Substitutions in a minibinder against an NTF2 family protein

The target was a nuclear transport factor 2 family protein from Actinomycetes, or possibly one domain of it. Its site combined a helical face of hydrophobic and charged side chains, an exposed strand edge and neighbouring loops.

Target sequence: MDPDERVRFLGHLKLLRVAEDFLALVRHDGDLRAAWPLVDPDFRHCLAQQWLIDNRQDLDAEGFDRDQVAAAFAEEEPDHPLWHHFERVHLREWNRAIPSPDVSGIGANTRLVAPDVEVLYVHDTSDMEDGQWLRGEQRRAFPALMRWDGQRWRVLNLGSESVPQPGWPPTLT

Starting binder, 79 residues: EDAFDEVAEEILDRAESFPGREYYIFLSEDRDDDDDDDRDFKIQVFVMTRDDDDDDDDVRVLTFRIRARDSDGGAVLIP

Here is the predicted structure of the unmutated complex.
Amino acid sequence: MDPDERVRFLGHLKLLRVAEDFLALVRHDGDLRAAWPLVDPDFRHCLAQQWLIDNRQDLDAEGFDRDQVAAAFAEEEPDHPLWHHFERVHLREWNRAIPSPDVSGIGANTRLVAPDVEVLYVHDTSDMEDGQWLRGEQRRAFPALMRWDGQRWRVLNLGSESVPQPGWPPTLT
Amino acid sequence: EDAFDEVAEEILDRAESFPGREYYIFLSEDRDDDDDDDRDFKIQVFVMTRDDDDDDDDVRVLTFRIRARDSDGGAVLIP
């Protein structure tokens, strides 16, 4: 293995640990607030914007400014009275869509690496042994997109390999 | 605190001893609800050869078990 491949291998071990820690916070602890610093700022912003679009009627009745709420939710430590509704919606959706923690694991291919964006795959390992779910059956794995921000890896997208773009509406897929 | 730093080089050294064209690294947690102090992980390194006609030799699996200590964040490989 050449020196660049060694660095990528070691980098992928760290990357997998970040993704596992995030998923444990979301799936086991049910604590999006604790997980939020592990989420890429653009993804945080897109999730907030999409949630605000989906709930526009109720929010207009309460008089909230959507740009102010989106900015508040996109911070690493959001402080807003509506946070728990936002948290519940996303925890429920992700726990429905992502393979169960009891029968899953996260995989990374070390050969093909974008400069600062990587794709991980959450695999359902139920009824399979020794990687039978690998290669020929990876097509049904749940993607988790990750981005290096210069200091650490963060979750950039879940269920899609597209880089999200903030906006009204955001691009998430 | 980072379990990656303390065990990663040993995992890499063992994976390099098995030459292959592709590596797939798979991480899972071996949950044991009896003990909140430590987290046990399993890393499987799939060493994949080129898509030649011999499917029996396409994949070798290396398995590593890791105990990450809650108190100081350090880690060790376990049997």

The binder's first helix lay against target Phe9, Leu10 and Leu13, its first strand made backbone hydrogen bonds with target Ile106 and Ala108, and its second strand reached target Trp133 and Leu134. Binding was never measured; all structures and outcomes here were computed predictions. Each round altered the current lead, initially the starting design.

1. The first round changed isoleucine 43 to phenylalanine and valine 45 to alanine in the second strand, where they had touched target Leu13 and Phe9, respectively. Grafting both onto the current lead greatly loosened its predicted grip. Phe43 still met target Leu13, but Ala45 made no lasting contact and the binder shifted. Crowding at one position, a gap at the other, or both could have been responsible.

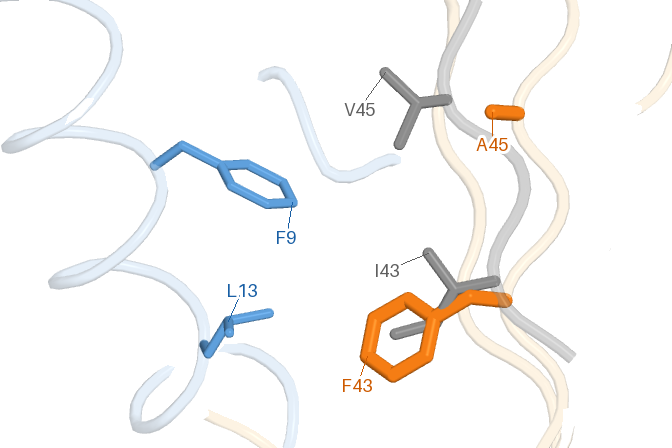
Isoleucine 43 to phenylalanine and valine 45 to alanine beside target Phe9 and Leu13, with old side chains gray, new ones orange and target residues blue. Each close-up shows one of several predicted models, with close polar atoms joined by dashes; the description keeps to bonds found in a majority of the models.

2. Glutamate 16 to phenylalanine replaced a first-helix residue that rested against target Met1 and formed a salt bridge with target Arg6. Carrying it, the modelled complex appeared less stable than the current lead. The ring reached target Met1, Glu5 and Phe9, which apparently did not make up for the lost charge pair.

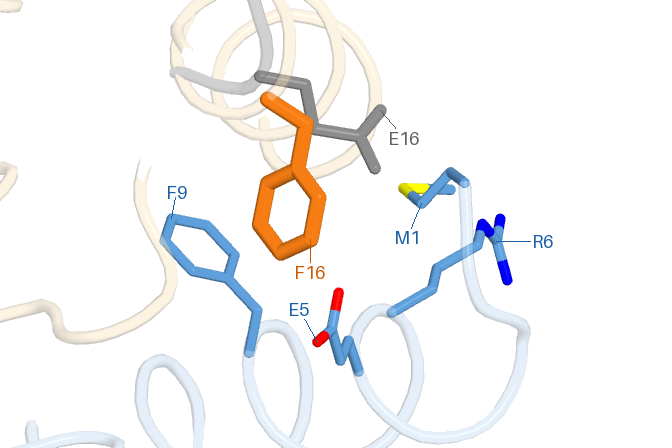
Glutamate 16 to phenylalanine, with target Met1, Glu5, Arg6 and Phe9.

3. Glutamate 16 to glutamine put a neutral side chain of similar size beside target Met1 and Arg6. Against the target, this form was predicted to perform worse than the current lead. Gln16 kept only target Met1. Taken with the previous round, this suggested that the negative charge facing target Arg6 mattered.

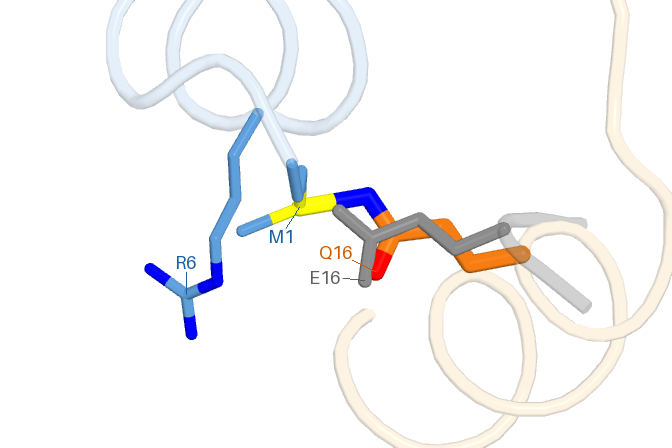
Glutamate 16 to glutamine, with target Met1 and Arg6.

4. Phenylalanine 46 to tyrosine added a hydroxyl to a second-strand ring lying against target Asp130, Gly131, Trp133 and Leu134. The expected affinity was on a par with that of the current lead, which was retained. Tyrosine kept the same neighbours, so the hydroxyl seemed to be accommodated without adding anything useful.

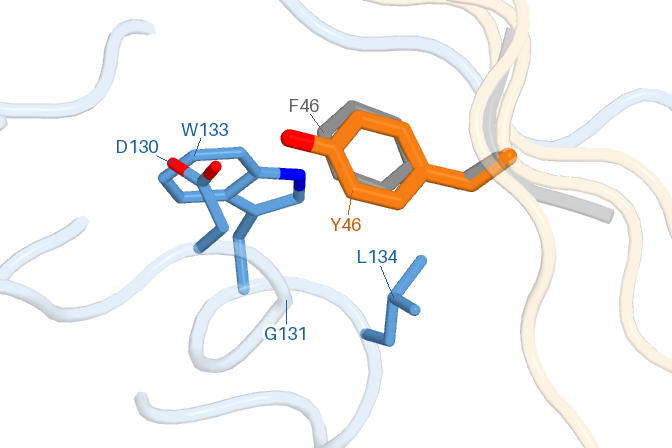
Phenylalanine 46 to tyrosine, with target Asp130, Gly131, Trp133 and Leu134.

5. Phenylalanine 46 to isoleucine offered the same patch a smaller, branched side chain. Introducing it into the current lead loosened the computed grip. Ile46 held target Trp133 and Leu134 but no longer reached target Asp130 or Gly131. An aromatic ring probably spanned this surface better, consistent with the tolerance of tyrosine.

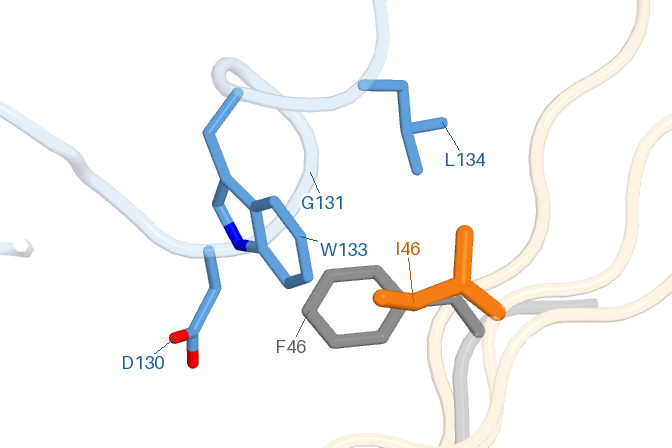
Phenylalanine 46 to isoleucine, with target Asp130, Gly131, Trp133 and Leu134.

6. Alanine 3 to glutamine, in the first helix, accompanied arginine 39 to glutamine, in the second strand. Ala3 had grazed target Arg17, while Arg39 sat near that like charge and paired with target Asp21. With both substitutions, the modelled complex appeared as stable as the current lead, and neither was kept. Neither glutamine engaged the target consistently. Losing an attraction and a repulsion together may have balanced out.

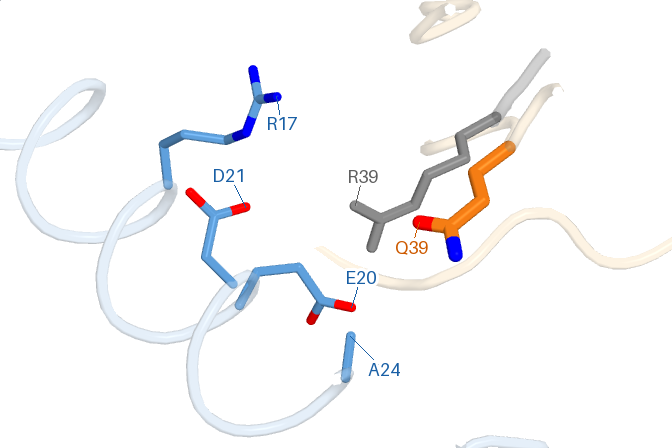
Arginine 39 to glutamine, with target Arg17, Glu20, Asp21 and Ala24.

7. Isoleucine 43 to asparagine made the second-strand contact with target Leu13 polar. This form performed far worse than the current lead in the prediction. The binder could not be placed reliably, so no new contacts could be read. A plausible cause was the cost of burying an amide against leucine, whose side chain offers no hydrogen bond to replace those made with water.

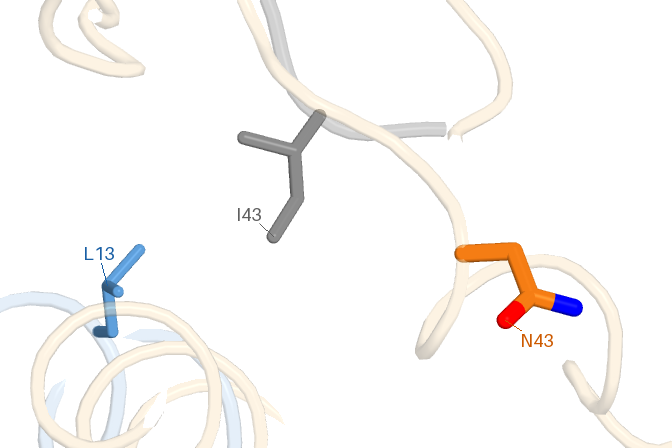
Isoleucine 43 to asparagine, superimposed on the earlier design's pose, with target Leu13.

8. Alanine 8 to valine enlarged a first-helix residue that only brushed target Leu10 and Leu13. Binding was predicted to be looser than for the current lead. Valine made fuller contact with both leucines, but binder Ala15 lost target Phe9. The branched side chain, also less suited to a helix than alanine, may have disturbed how the helix sat.

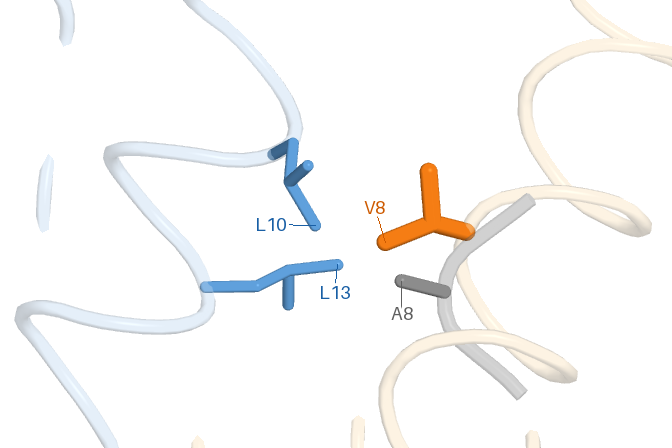
Alanine 8 to valine, with target Leu10 and Leu13.

9. Aspartate 38 to isoleucine changed a second-strand residue with no persistent target contact. Grafting it onto the current lead improved the predicted grip, and this variant became the current lead. Ile38 also stayed clear of the target, while binder Ala8 settled against target Leu13 and binder Glu29 against target Glu20. The benefit was presumably indirect: isoleucine favors strands and may have steadied this one just after a run of aspartates.

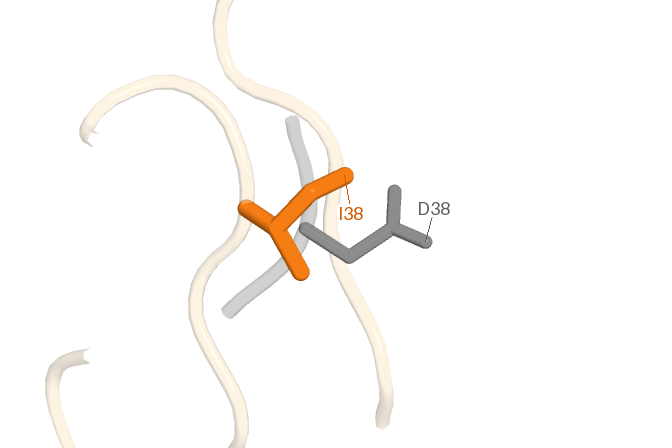
Aspartate 38 to isoleucine, with no target residue near enough to be drawn.

10. Arginine 31 to leucine replaced a loop residue that hydrogen-bonded to target His28 and formed a salt bridge with target Asp29. Carrying it, the computed complex appeared as stable as the current lead, which stayed. Leu31 touched target His28 and Pro101 and made a backbone hydrogen bond with the histidine. Nonpolar contact may have compensated for the salt bridge.

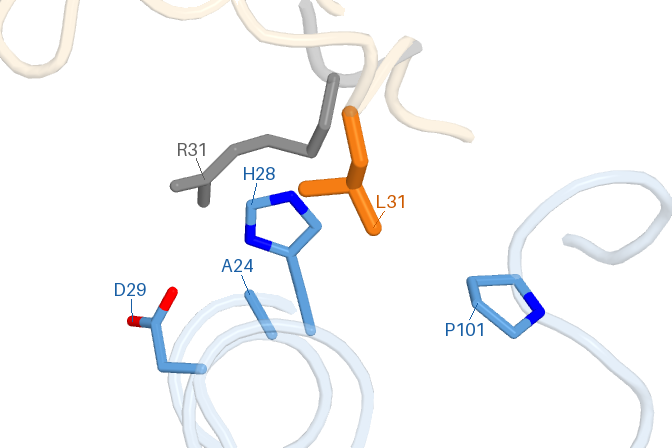
Arginine 31 to leucine, with target Ala24, His28, Asp29 and Pro101.

11. Phenylalanine 41 to leucine removed a second-strand ring lying across target Arg17 and Glu20. This form was predicted to perform on a par with the current lead and was not adopted. Leu41 kept only target Glu20. Elsewhere, binder Phe4 and Ile11 gained target Leu13 while binder Tyr24 lost its hydrogen bond to target His123, so gains and losses perhaps cancelled.

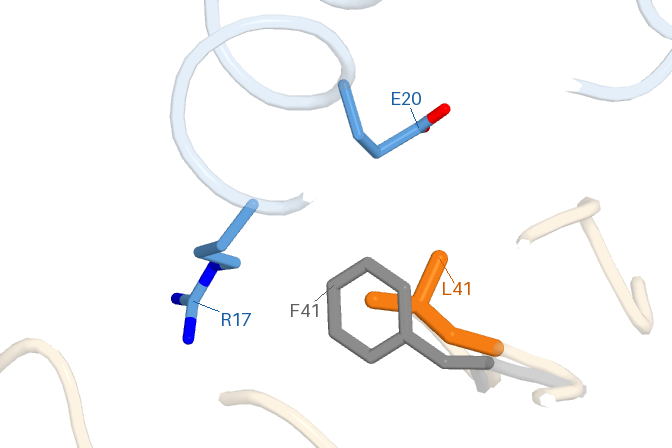
Phenylalanine 41 to leucine, with target Arg17 and Glu20.

12. Alanine 8 to glycine came with tyrosine 23 to leucine. The helical alanine had touched target Leu13, and the first-strand tyrosine target Met1. The expected binding was weaker than for the current lead. Both new residues merely skimmed the target, and the binder's helix lost contacts with target Met1, Phe9 and Leu10. Glycine's flexibility or the missing ring could have contributed, but their effects were not separated.

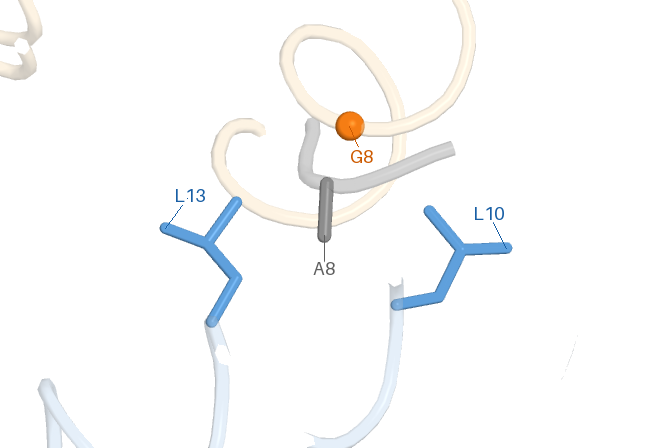
Alanine 8 to glycine, with target Leu10 and Leu13.

13. Isoleucine 11 to arginine, at a first-helix contact with target Phe9, was combined with arginine 31 to leucine, at the loop contact with target His28 and Asp29. Adding both to the current lead loosened its modelled grip. Arg11 found no stable partner, Leu31 met target Ala24, His28 and Pro101, and the binder moved. Since Leu31 alone had been neutral, the likelier cause was trading a hydrophobic partner of target Phe9 for a charged one.

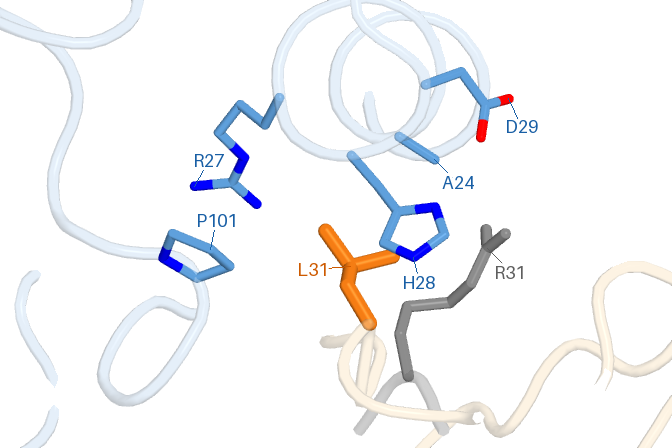
Arginine 31 to leucine, with target Ala24, Arg27, His28, Asp29 and Pro101.

14. Phenylalanine 4 to tryptophan was paired with tyrosine 24 to leucine. Phe4, in the first helix, had leaned on target Arg17. Tyr24, in the first strand, had covered target Gly107 to Asn109, Trp133 and Leu134, and hydrogen-bonded to target His123. Carrying both, the modelled complex appeared more stable, and the variant became the current lead. Trp4 kept target Arg17 and added a hydrogen bond to the backbone of target Leu13. Leu24 retained only target Leu134, while binder Lys42 gained a salt bridge with target Asp130. The indole NH, a donor that phenylalanine lacks, may have helped, but neither substitution was tested alone.

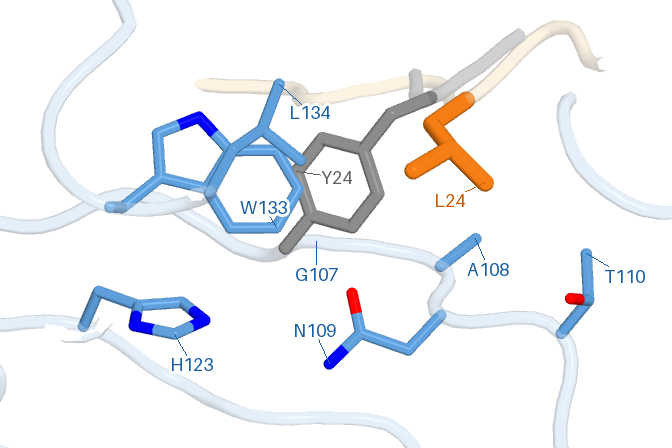
Tyrosine 24 to leucine, with target Gly107 to Thr110, His123, Trp133 and Leu134.

15. Phenylalanine 26 to leucine shrank a first-strand residue nestled among target Gly105 to Gly107, His123, Thr125 and Trp133. Its predicted performance against the target was about that of the current lead, so phenylalanine stayed. Leu26 kept target Gly105, Ile106 and Trp133, which apparently sufficed, even though binder Lys42 lost its salt bridge.

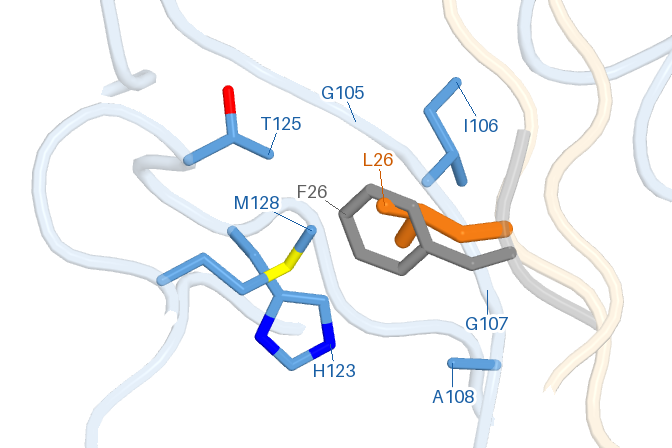
Phenylalanine 26 to leucine, with target Gly105 to Ala108, His123, Thr125 and Met128.

16. Aspartate 70 to leucine replaced a loop residue that formed a salt bridge with target Arg17. Binding was computed to be far looser than for the current lead. Leu70 did not hold on to the target, and binder Trp4 lost its hydrogen bond to the target backbone. The aspartate may have positioned target Arg17 beside that tryptophan and offset the nearby positive charge of binder Arg39.

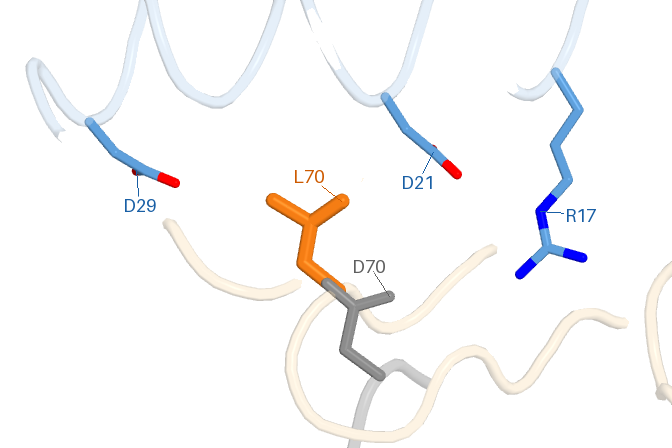
Aspartate 70 to leucine, with target Arg17, Asp21 and Asp29.

17. Tyrosine 23 to isoleucine changed a first-strand residue that now touched target Met1 and Phe9. Grafting it onto the current lead greatly weakened the predicted grip. Ile23 kept both partners, so local contacts did not explain the result. Binder Trp4 and Ala8 lost their interactions with target Leu13, and binder Glu9 lost target Leu10, suggesting that the ring had helped seat the helix.

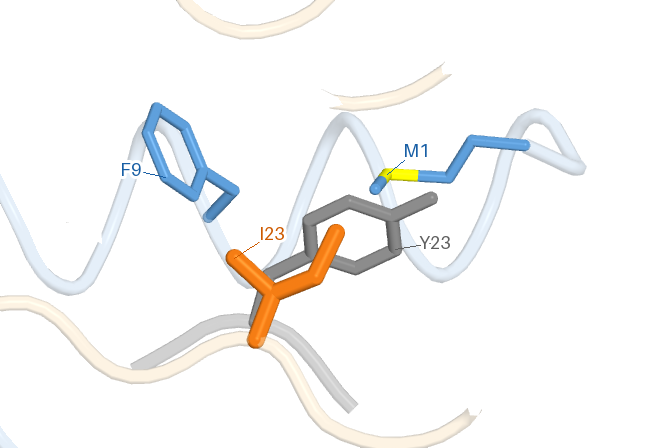
Tyrosine 23 to isoleucine, with target Met1 and Phe9.

The best design overall came from round 14 and carried phenylalanine 4 to tryptophan, tyrosine 24 to leucine and aspartate 38 to isoleucine. It was predicted to be far better than the start, with a confidently modelled interface.

Final binder: EDAWDEVAEEILDRAESFPGREYLIFLSEDRDDDDDDIRDFKIQVFVMTRDDDDDDDDVRVLTFRIRARDSDGGAVLIP

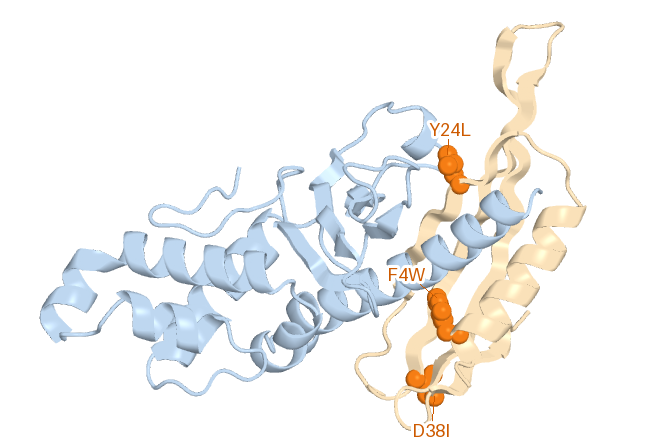
The whole final complex, with the target pale blue, the binder pale orange and side chains that differ from the start as orange spheres.

The predictions favored a closely fitted hydrophobic surface over target Phe9, Leu10 and Leu13, supplied by binder Ala8, Ile11, Leu12, Tyr23, Ile25, Ile43 and Val45. Binder Ile25 and Leu27 also paired with the target's strand, though they and Leu12 were never varied. Around this core, the models preferred acidic residues at binder positions 16 and 70, facing target Arg6 and Arg17, an aromatic ring at 46, isoleucine at 38, and Trp4 together with Leu24. Binder positions 26, 31 and 41 each tolerated leucine. The changes to avoid, on these predictions, were removing either acid, putting polar or charged side chains at 43 or probably 11, losing the ring at 23 or 46, enlarging Ala8 to valine, and combining a bulkier residue at 43 with a smaller one at 45.